# A nanobody against a cupin domain, mutation by mutation

## The starting design

The nanobody lies across several strands and loops of a cupin domain-containing protein from Pelagibacterium sp. YIM 151497.

Target sequence: MALAHVEPGASRNLLHEPQTAKSTALVKTDAFEAINLVVPQGRIIAPHDVEGPITLYCIKGRVALVLEEKEVEMQTGDWLHLEGGITHGLRGVEEARLILTIIYVQG

Starting nanobody: QVQLQESGGGLVQAGGSLRLSCKASGITEIAAFWTWYRQAPGKERELVALIQKNGDPITVDSVKGRFTISRDNVQNTVYLEMNNLKPEDTAVYYCNAQRSRSLRYYWGQGTQVTVSS

Structure prediction before any mutation:
């Protein structure tokens, strides 16, 4: 069952909410979307890309960001961004949650 | 036109081995990632292994130590060596190739692997 989207101006403490088994959308607007990603230990989120830039923020746990030629470890508190079109995957080093924000590009 | 063709599937006894191959044609650049997926009847397709452009393999924990992915960039081919096979490994295995910065994913048609007890 999907959680309700976060309304504008409403705060939500994602660390104190019950862990879900699957990734869930936090919000989707005309300009961007944000996703609470769940990456189980020992599992891989398959590499893919999106047209616009993304940010990733590890709010709990530990992952490896799988890029074309390297992996970049992220642990709790780590943040990064990628340009649009950069193919990326995630490997769960420890069970982890990340906030993925995707910025939509204008044609 | 890019085409991927899997081979090497078949019927094998538990504890046995198989080597899957997947050859790409119509690709003029080295794939950024090769990935093997599998799908058992009534189940969702799942990723089992991927290999980065530099040749570093990554496997999911459920097959770690038993499955090994490798790639041959000269022949545009990816391999999956499967050892100590178990009945729960029975599935159709699909290869997938992804190019750098292209938003395009190419899929093979699949090859059946059946592991009898």
């Amino acid at each position: 069952m999907a959680l309700a989207h976060v309304e504008p101006g409403a705060s939500r403490n994602l660390l104190h909410e019950p862990q879900t088994a699957k990734s869930t959308a936090l919000v989707k607007t005309d300009a961007f979307e944000a996703i609470n990603l769940v990456v189980p230990q020992g599992r891989i989120i398959a590499p893919h890309d999106v047209e616009g830039p993304i940010t990733l923020y590890c709010i709990k746990g530990r992952v490896a960001l799988v890029l074309e030629e390297k992996e970049v470890e992220m642990q709790t508190g780590d943040w990064l961004h990628l340009e649009g079109g950069i193919t990326h995957g995630l490997r769960g080093v420890e069970e982890a949650r990340l906030i993925l924000t995707i910025i939509y590009v204008q044609g | 036109q890019v085409q991927l063709q899997e081979s090497g599937g078949g019927l094998v006894q538990a504890g046995g081995s198989l080597r899957l191959s997947c050859k790409a044609s119509g690709i003029t650049e080295i794939a950024a990632f090769w990935t093997w997926y599998r799908q058992a009847p009534g189940k969702e397709r799942e990723l089992v292994a991927l290999i980065q452009k530099n040749g570093d393999p990554i496997t999911v924990d459920s097959v770690k130590g038993r499955f090994t992915i490798s790639r041959d960039n000269v022949q545009n081919t990816v391999y999956l060596e499967m050892n100590n096979l178990k009945p729960e490994d029975t599935a159709v295995y699909y290869c997938n190739a992804q190019r750098s910065r292209s938003l395009r994913y190419y899929w093979g048609q699949g090859t059946q692997v059946t592991v009898s007890s």

Numbering is sequential along each chain, without an antibody scheme. Every structure here, and every gain, loss or tie, is a computational estimate rather than a measurement.

The binder's Phe33, in CDR1, rests against target Pro47, Val66, Leu67, Glu68 and Thr87. CDR2 follows the target from Val66 to Glu71, while framework residues cover target Ile44 and Ala46. CDR3 reaches the target loops around Asp49 and Glu83. This is our first working design.

## Q98R and L103S

In CDR3, Gln98 touches target Thr87, and Leu103 lies against target Asp49 and Val50. Evaluated together, the mutations neither help nor hurt predicted binding appreciably, so the working design stays.

Arg98 hydrogen-bonds to the target's Pro47 backbone, and Ser103 to target Asp49. The binder's Tyr105 loses its contacts, however, so gains and losses may cancel.

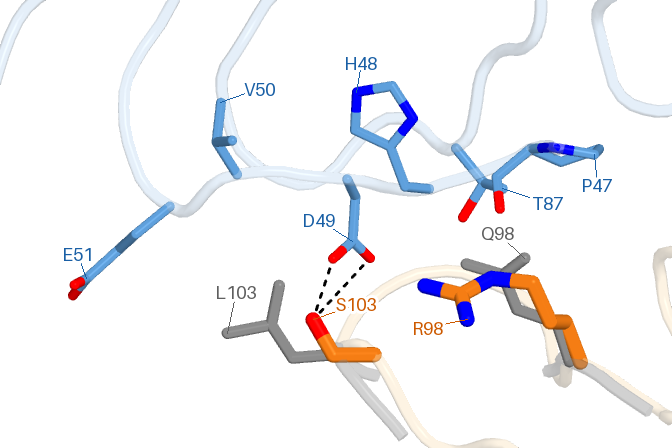
Q98R and L103S near target Pro47, His48 and Asp49, with old side chains gray, new ones orange and target residues blue. Here and below, any dashes link polar atoms that lie close in one sampled model; the text counts only contacts that most of the models share.

## L50V and T59I

In CDR2, Leu50 contacts target Ile44 and Pro47, while Thr59 only grazes Ile44. For this variant, the predicted strength of binding persists, and neither mutation is adopted.

The shorter Val50 keeps Pro47 but loses Ile44, and Ile59 remains peripheral. A smaller hydrophobic residue seems tolerable at 50.

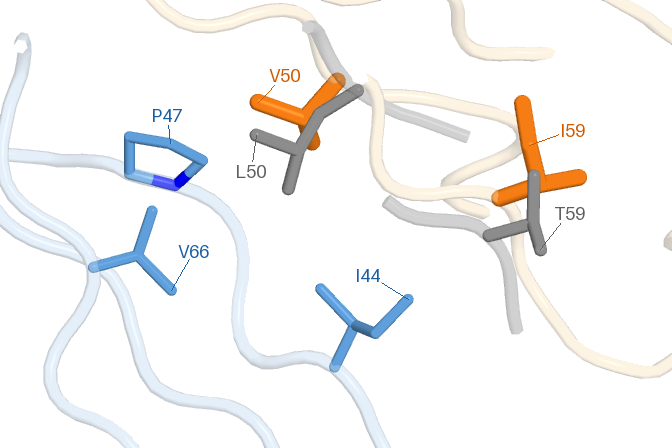
L50V and T59I beside target Ile44, Pro47 and Val66.

## F33Y and L103Y

Tyrosines replace Phe33, on the target's Pro47–Val66 patch, and Leu103, beside target Asp49 and Val50. Computed for this pair: much weaker binding. We discard it.

The variant has no reliable placement. A hydroxyl at 33 may be hard to bury, but either tyrosine could be responsible.

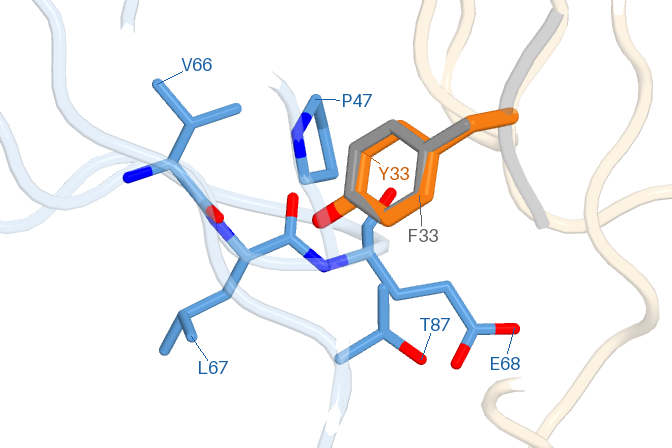
F33Y overlaid on the earlier pose, with target Pro47, Val66 and Thr87.

## S100L and Y105N

In CDR3, Ser100 hydrogen-bonds to target Glu68, while Tyr105 contacts target His48 and the Asp49 backbone. The mutations hurt predicted binding and are dropped.

The pose is uncertain. Leucine cannot supply serine's side-chain hydrogen bond, and asparagine offers less surface than tyrosine; either might matter.

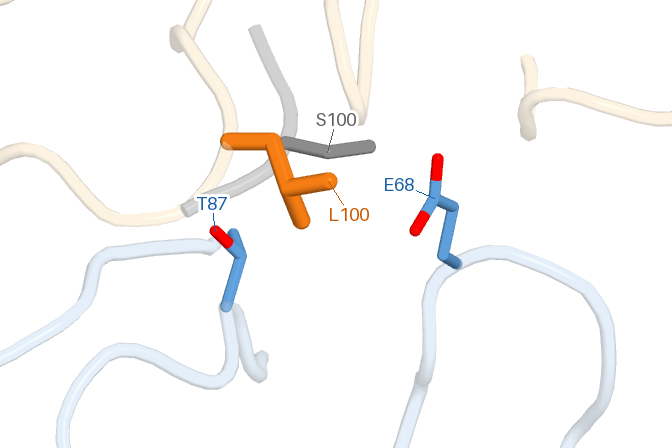
S100L near target Glu68 and Thr87.

## F33I, L103A and Y105F

This variant alters Phe33 on its hydrophobic patch, along with Leu103 and Tyr105, which flank target Asp49. Its predicted binding strength shrinks sharply, and it is set aside.

No dependable pose emerges. Branched isoleucine may fit poorly where a flat ring sat, though the CDR3 mutations confound that reading.

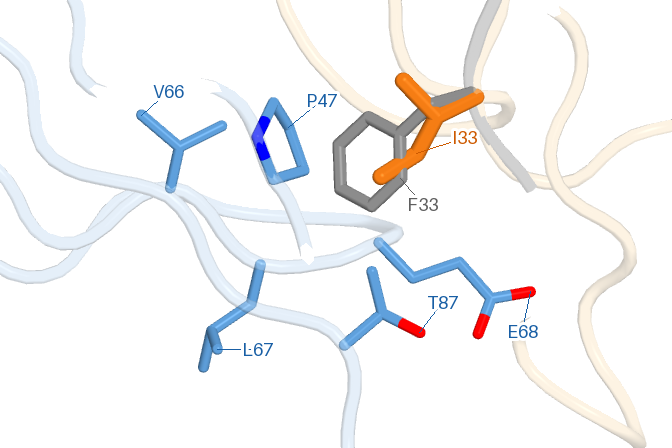
F33I superimposed on the earlier pose, near target Pro47, Val66 and Leu67.

## F33P, L50S and R101H

Phe33 and Leu50 share target Pro47, while CDR3's Arg101 forms a salt bridge with target Glu83 and touches Ile86. Computed for these three: far weaker binding, so none is kept.

The model cannot place the variant confidently. Plausibly, it gives up too much hydrophobic surface and positive charge at once.

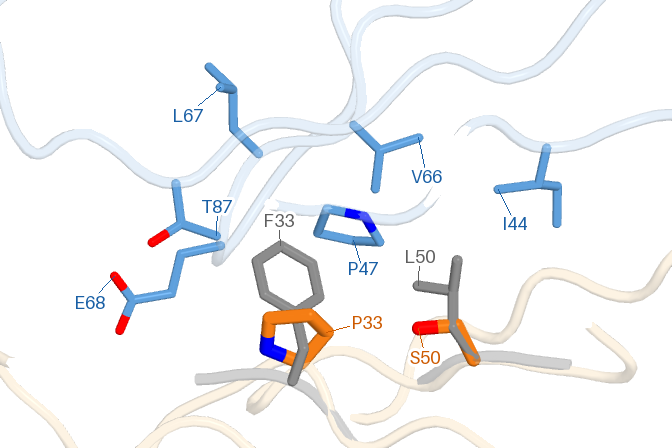
F33P and L50S laid onto the earlier pose, with target Ile44, Pro47 and Val66.

## R101Y, S102Y and L103A

Here Arg101 pairs with target Glu83, Ser102 brushes target Asp49, and Leu103 covers Asp49 and Val50. The mutations badly hurt predicted binding and are rejected.

The binding geometry is unresolved. Tyrosine cannot make the salt bridge, and adjacent rings could also reshape CDR3.

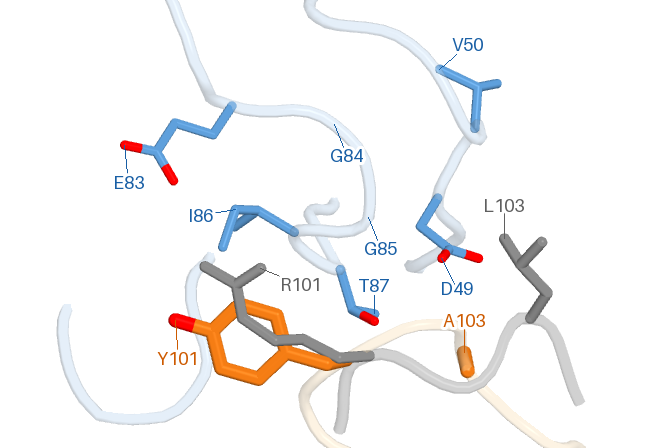
R101Y and L103A near target Asp49, Val50, Glu83 and Ile86.

## F33L, Q98T and R101L

Phe33 and Gln98 both touch target Thr87, and Arg101 reaches target Glu83. For this variant, expected binding strength falls steeply, leaving the working design unchanged.

There is no trustworthy pose to inspect. Leucine preserves neither the ring at 33 nor the charge at 101, and either loss could contribute.

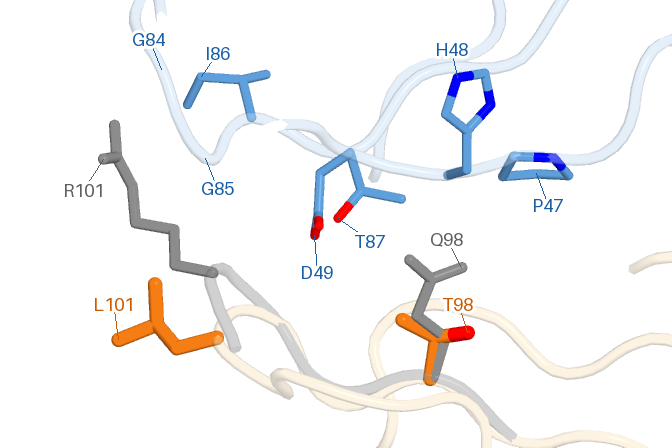
R101L and Q98T overlaid on the earlier pose, near target Pro47, Ile86 and Thr87.

## Q52M, N54S and Q98R

In CDR2, Gln52 contacts target Val66 and Glu68 and hydrogen-bonds to the Leu67 and Lys70 backbone, while Asn54 bonds to the Glu69 backbone. Gln98 touches target Thr87. Computed for this combination: tighter binding. It becomes the working design.

Met52 trades hydrogen bonds for packing against target Val66, Glu68, Lys70 and Glu71, and Ser54 pairs backbone to backbone with Glu68. Arg98 bonds to the target's Pro47 backbone and forms a salt bridge with Asp49. Flexible methionine and positive arginine seem suited to these sites, but Q98R also appeared in a neutral variant, and no mutation earns sole credit.

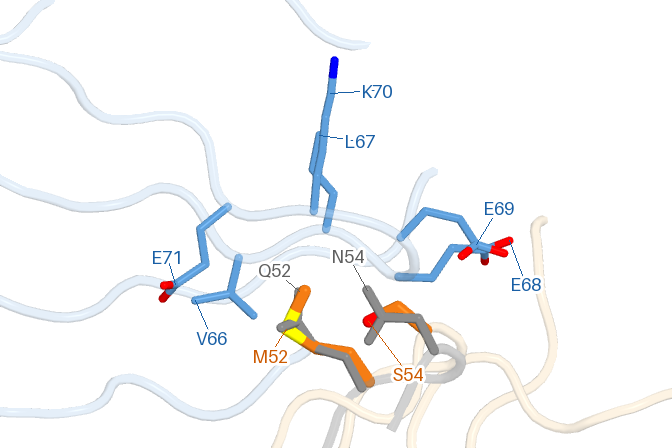
Q52M and N54S along target Val66 through Glu71.

## F33M, R98M and L103W

Phe33 and Arg98 contact target Pro47, Arg98 also pairs with Asp49, and Leu103 now spans target Asp49 to Glu51. The mutations greatly hurt predicted binding and are discarded.

No convincing pose results. Losing the ring or the salt bridge, or accommodating bulky tryptophan, could each be costly.

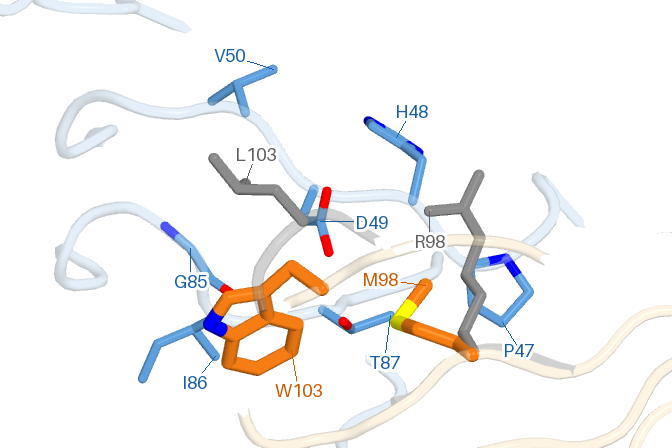
L103W and R98M superimposed on the earlier pose, near target Pro47, Asp49 and Val50.

## A32V and T59N

CDR1's Ala32 sits against target Glu68, and Thr59 skims target Ile44. For this variant, predicted binding strength shrinks greatly, so we keep the working design.

Both positions retain their contacts, but the binder's Met52 and Lys53 lose their packing on Glu68, and the Lys53 salt bridge disappears. Valine may crowd that glutamate, although T59N is not excluded.

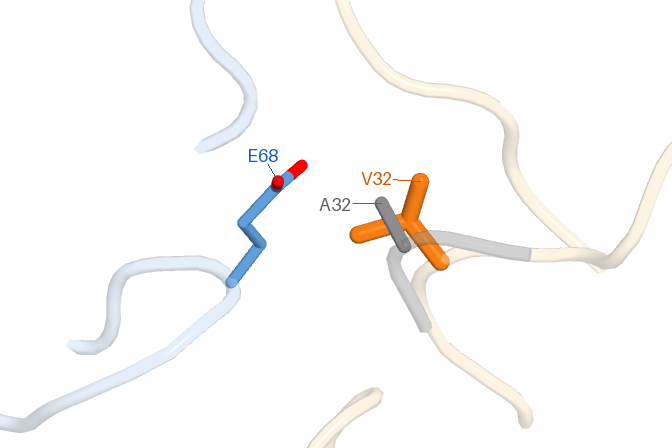
A32V beside target Glu68.

## F33H, R101F and L103K

These mutations replace Phe33 on its patch, Arg101 at target Glu83, and Leu103 along target Asp49 to Glu51. Computed for the set: weaker binding. It is not retained.

The nanobody shifts. His33 keeps only target Pro47, Phe101 finds no stable partner, and Lys103 bonds to the target's Gly85 backbone. Rings alone apparently cannot stand in for the original chemistry.

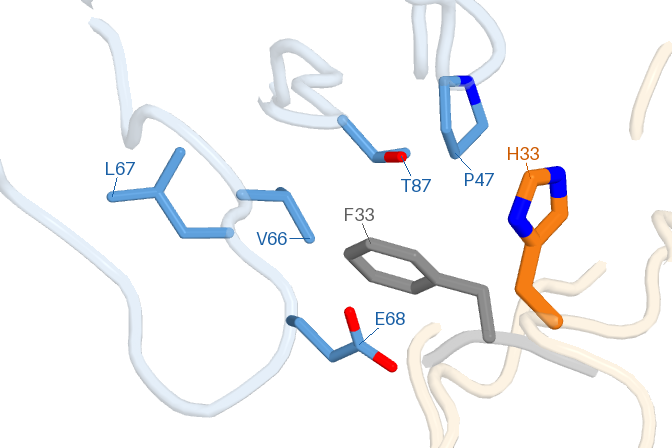
F33H with target Pro47, Val66, Leu67, Glu68 and Thr87.

## R99Y, L103S and Y105E

In CDR3, Arg99 grazes target Thr87, Leu103 contacts target Asp49 to Glu51, and Tyr105 now lacks a steady partner. The mutations help predicted binding, and all three enter the working design.

Tyr99 and Glu105 make no lasting target contact, and Ser103 only brushes Asp49. The binder's Lys53 and Arg98 even lose their salt bridges. The contacts do not explain this gain.

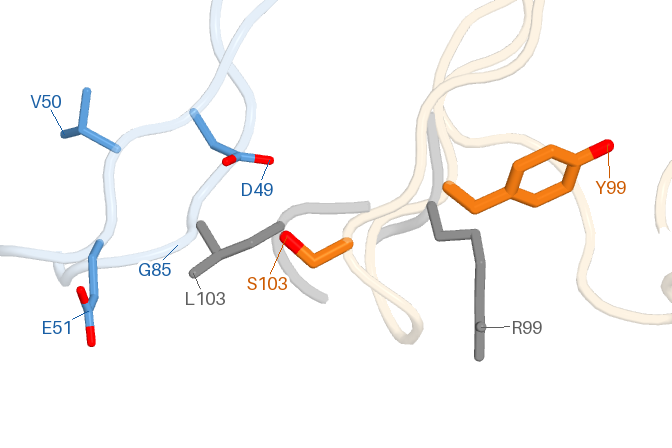
L103S and R99Y, with target Asp49, Val50, Glu51 and Gly85.

## M52S, R98M and S103R

Met52 lies along target Val66, Glu68, Lys70 and Glu71; Arg98 bonds to the target's Pro47 backbone; Ser103 skirts target Asp49. For this variant, modelled binding strength declines, and it is dropped.

Ser52 reaches only Glu68, Met98 touches Pro47 without the hydrogen bond, and Arg103 has no consistent partner. Reduced packing and the missing bond are plausible causes.

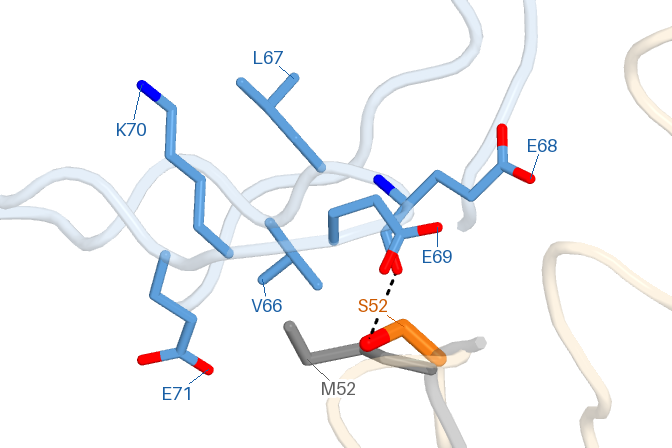
M52S beside target Val66 through Glu71.

## L50R, K53E and S100P

Leu50 touches target Pro47, while Lys53 and Ser100 both hydrogen-bond to target Glu68. Computed for these mutations: much weaker binding. None is carried forward.

The pose is too uncertain to read. Arginine brings charge to a hydrophobic site, glutamate may repel target Glu68 and Glu69, and proline cannot donate a hydrogen bond.

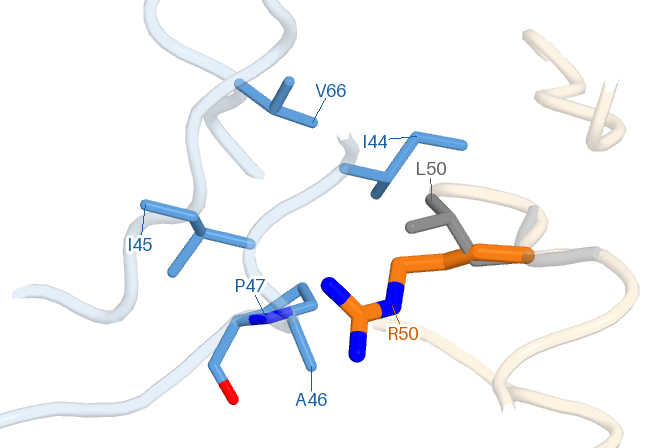
L50R laid onto the earlier pose, near target Ile44, Pro47 and Val66.

## A31P and W34V

Neither Ala31 nor Trp34, both in CDR1, touches the target steadily. The pair helps predicted binding and joins the working design.

The new residues also stay clear of the target. Elsewhere, Arg98 regains its salt bridge with target Asp49, and the Tyr99 backbone bonds to target Thr87. The effect is probably indirect, perhaps through stiffening CDR1 or repacking around Phe33.

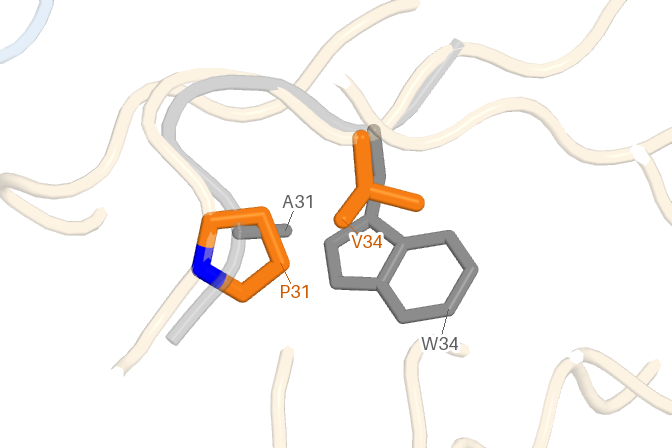
A31P and W34V, with no target residue close enough to draw.

## K53N, S54L and S103Q

Lys53 and Ser54 pair with the backbone of target Glu68 and touch Glu69, while Ser103 now hydrogen-bonds to target Asp49. For this variant, predicted binding strength drops sharply, and the working design stands.

The backbone pairing survives, but Gln103 loses Asp49. The binder's Phe33 leaves target Val66, and Met52 leaves Glu68 and Lys70. Looser packing and the lost positive charge may both contribute.

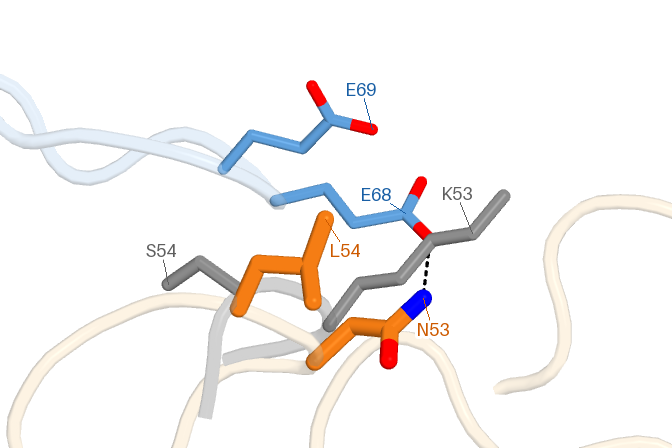
K53N and S54L beside target Glu68 and Glu69.

## The resulting design

The best design carries A31P, W34V, Q52M, N54S, Q98R, R99Y, L103S and Y105E. It has a confidently modelled interface and is predicted to bind far better than the start.

Final nanobody: QVQLQESGGGLVQAGGSLRLSCKASGITEIPAFVTWYRQAPGKERELVALIMKSGDPITVDSVKGRFTISRDNVQNTVYLEMNNLKPEDTAVYYCNARYSRSSREYWGQGTQVTVSS

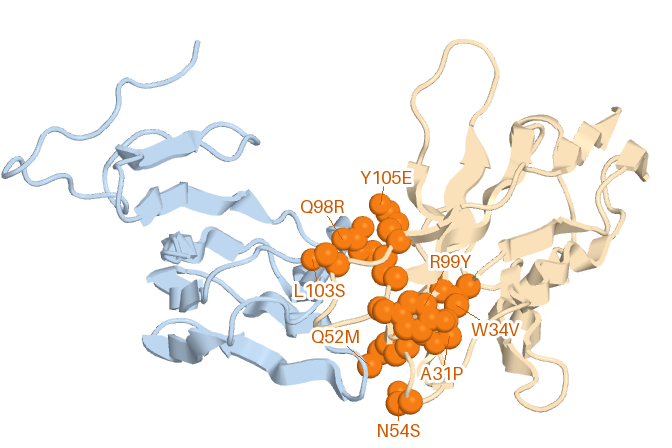
The final complex, with the target pale blue, the binder pale orange and mutated side chains as orange spheres.

## What this target wants

The predictions favor hydrophobic cover over target Ile44, Pro47 and Val66, supplied by binder Phe33, Leu47, Leu50, Met52 and Ile58. Every variant replacing Phe33 fares worse, though each carries other mutations too. Position 50 appears to accept leucine or valine, and 52 to suit a long, flexible side chain.

Around that patch, they favor positive charges and hydrogen-bonding groups facing acidic loops: binder Arg98 at target Asp49, Arg101 at Glu83, and Lys53 near Glu68 and Glu69. Small residues suit binder positions 32, 54, 100 and 103, with CDR2 pairing to the target's Glu68 backbone. Pro31 with Val34 seems to help from outside the interface.

Avoid replacing Phe33, removing those positive charges, putting polar residues at 50, or adding bulk beside target Glu68. Because mutations came in groups, these preferences remain inferences from predicted binding.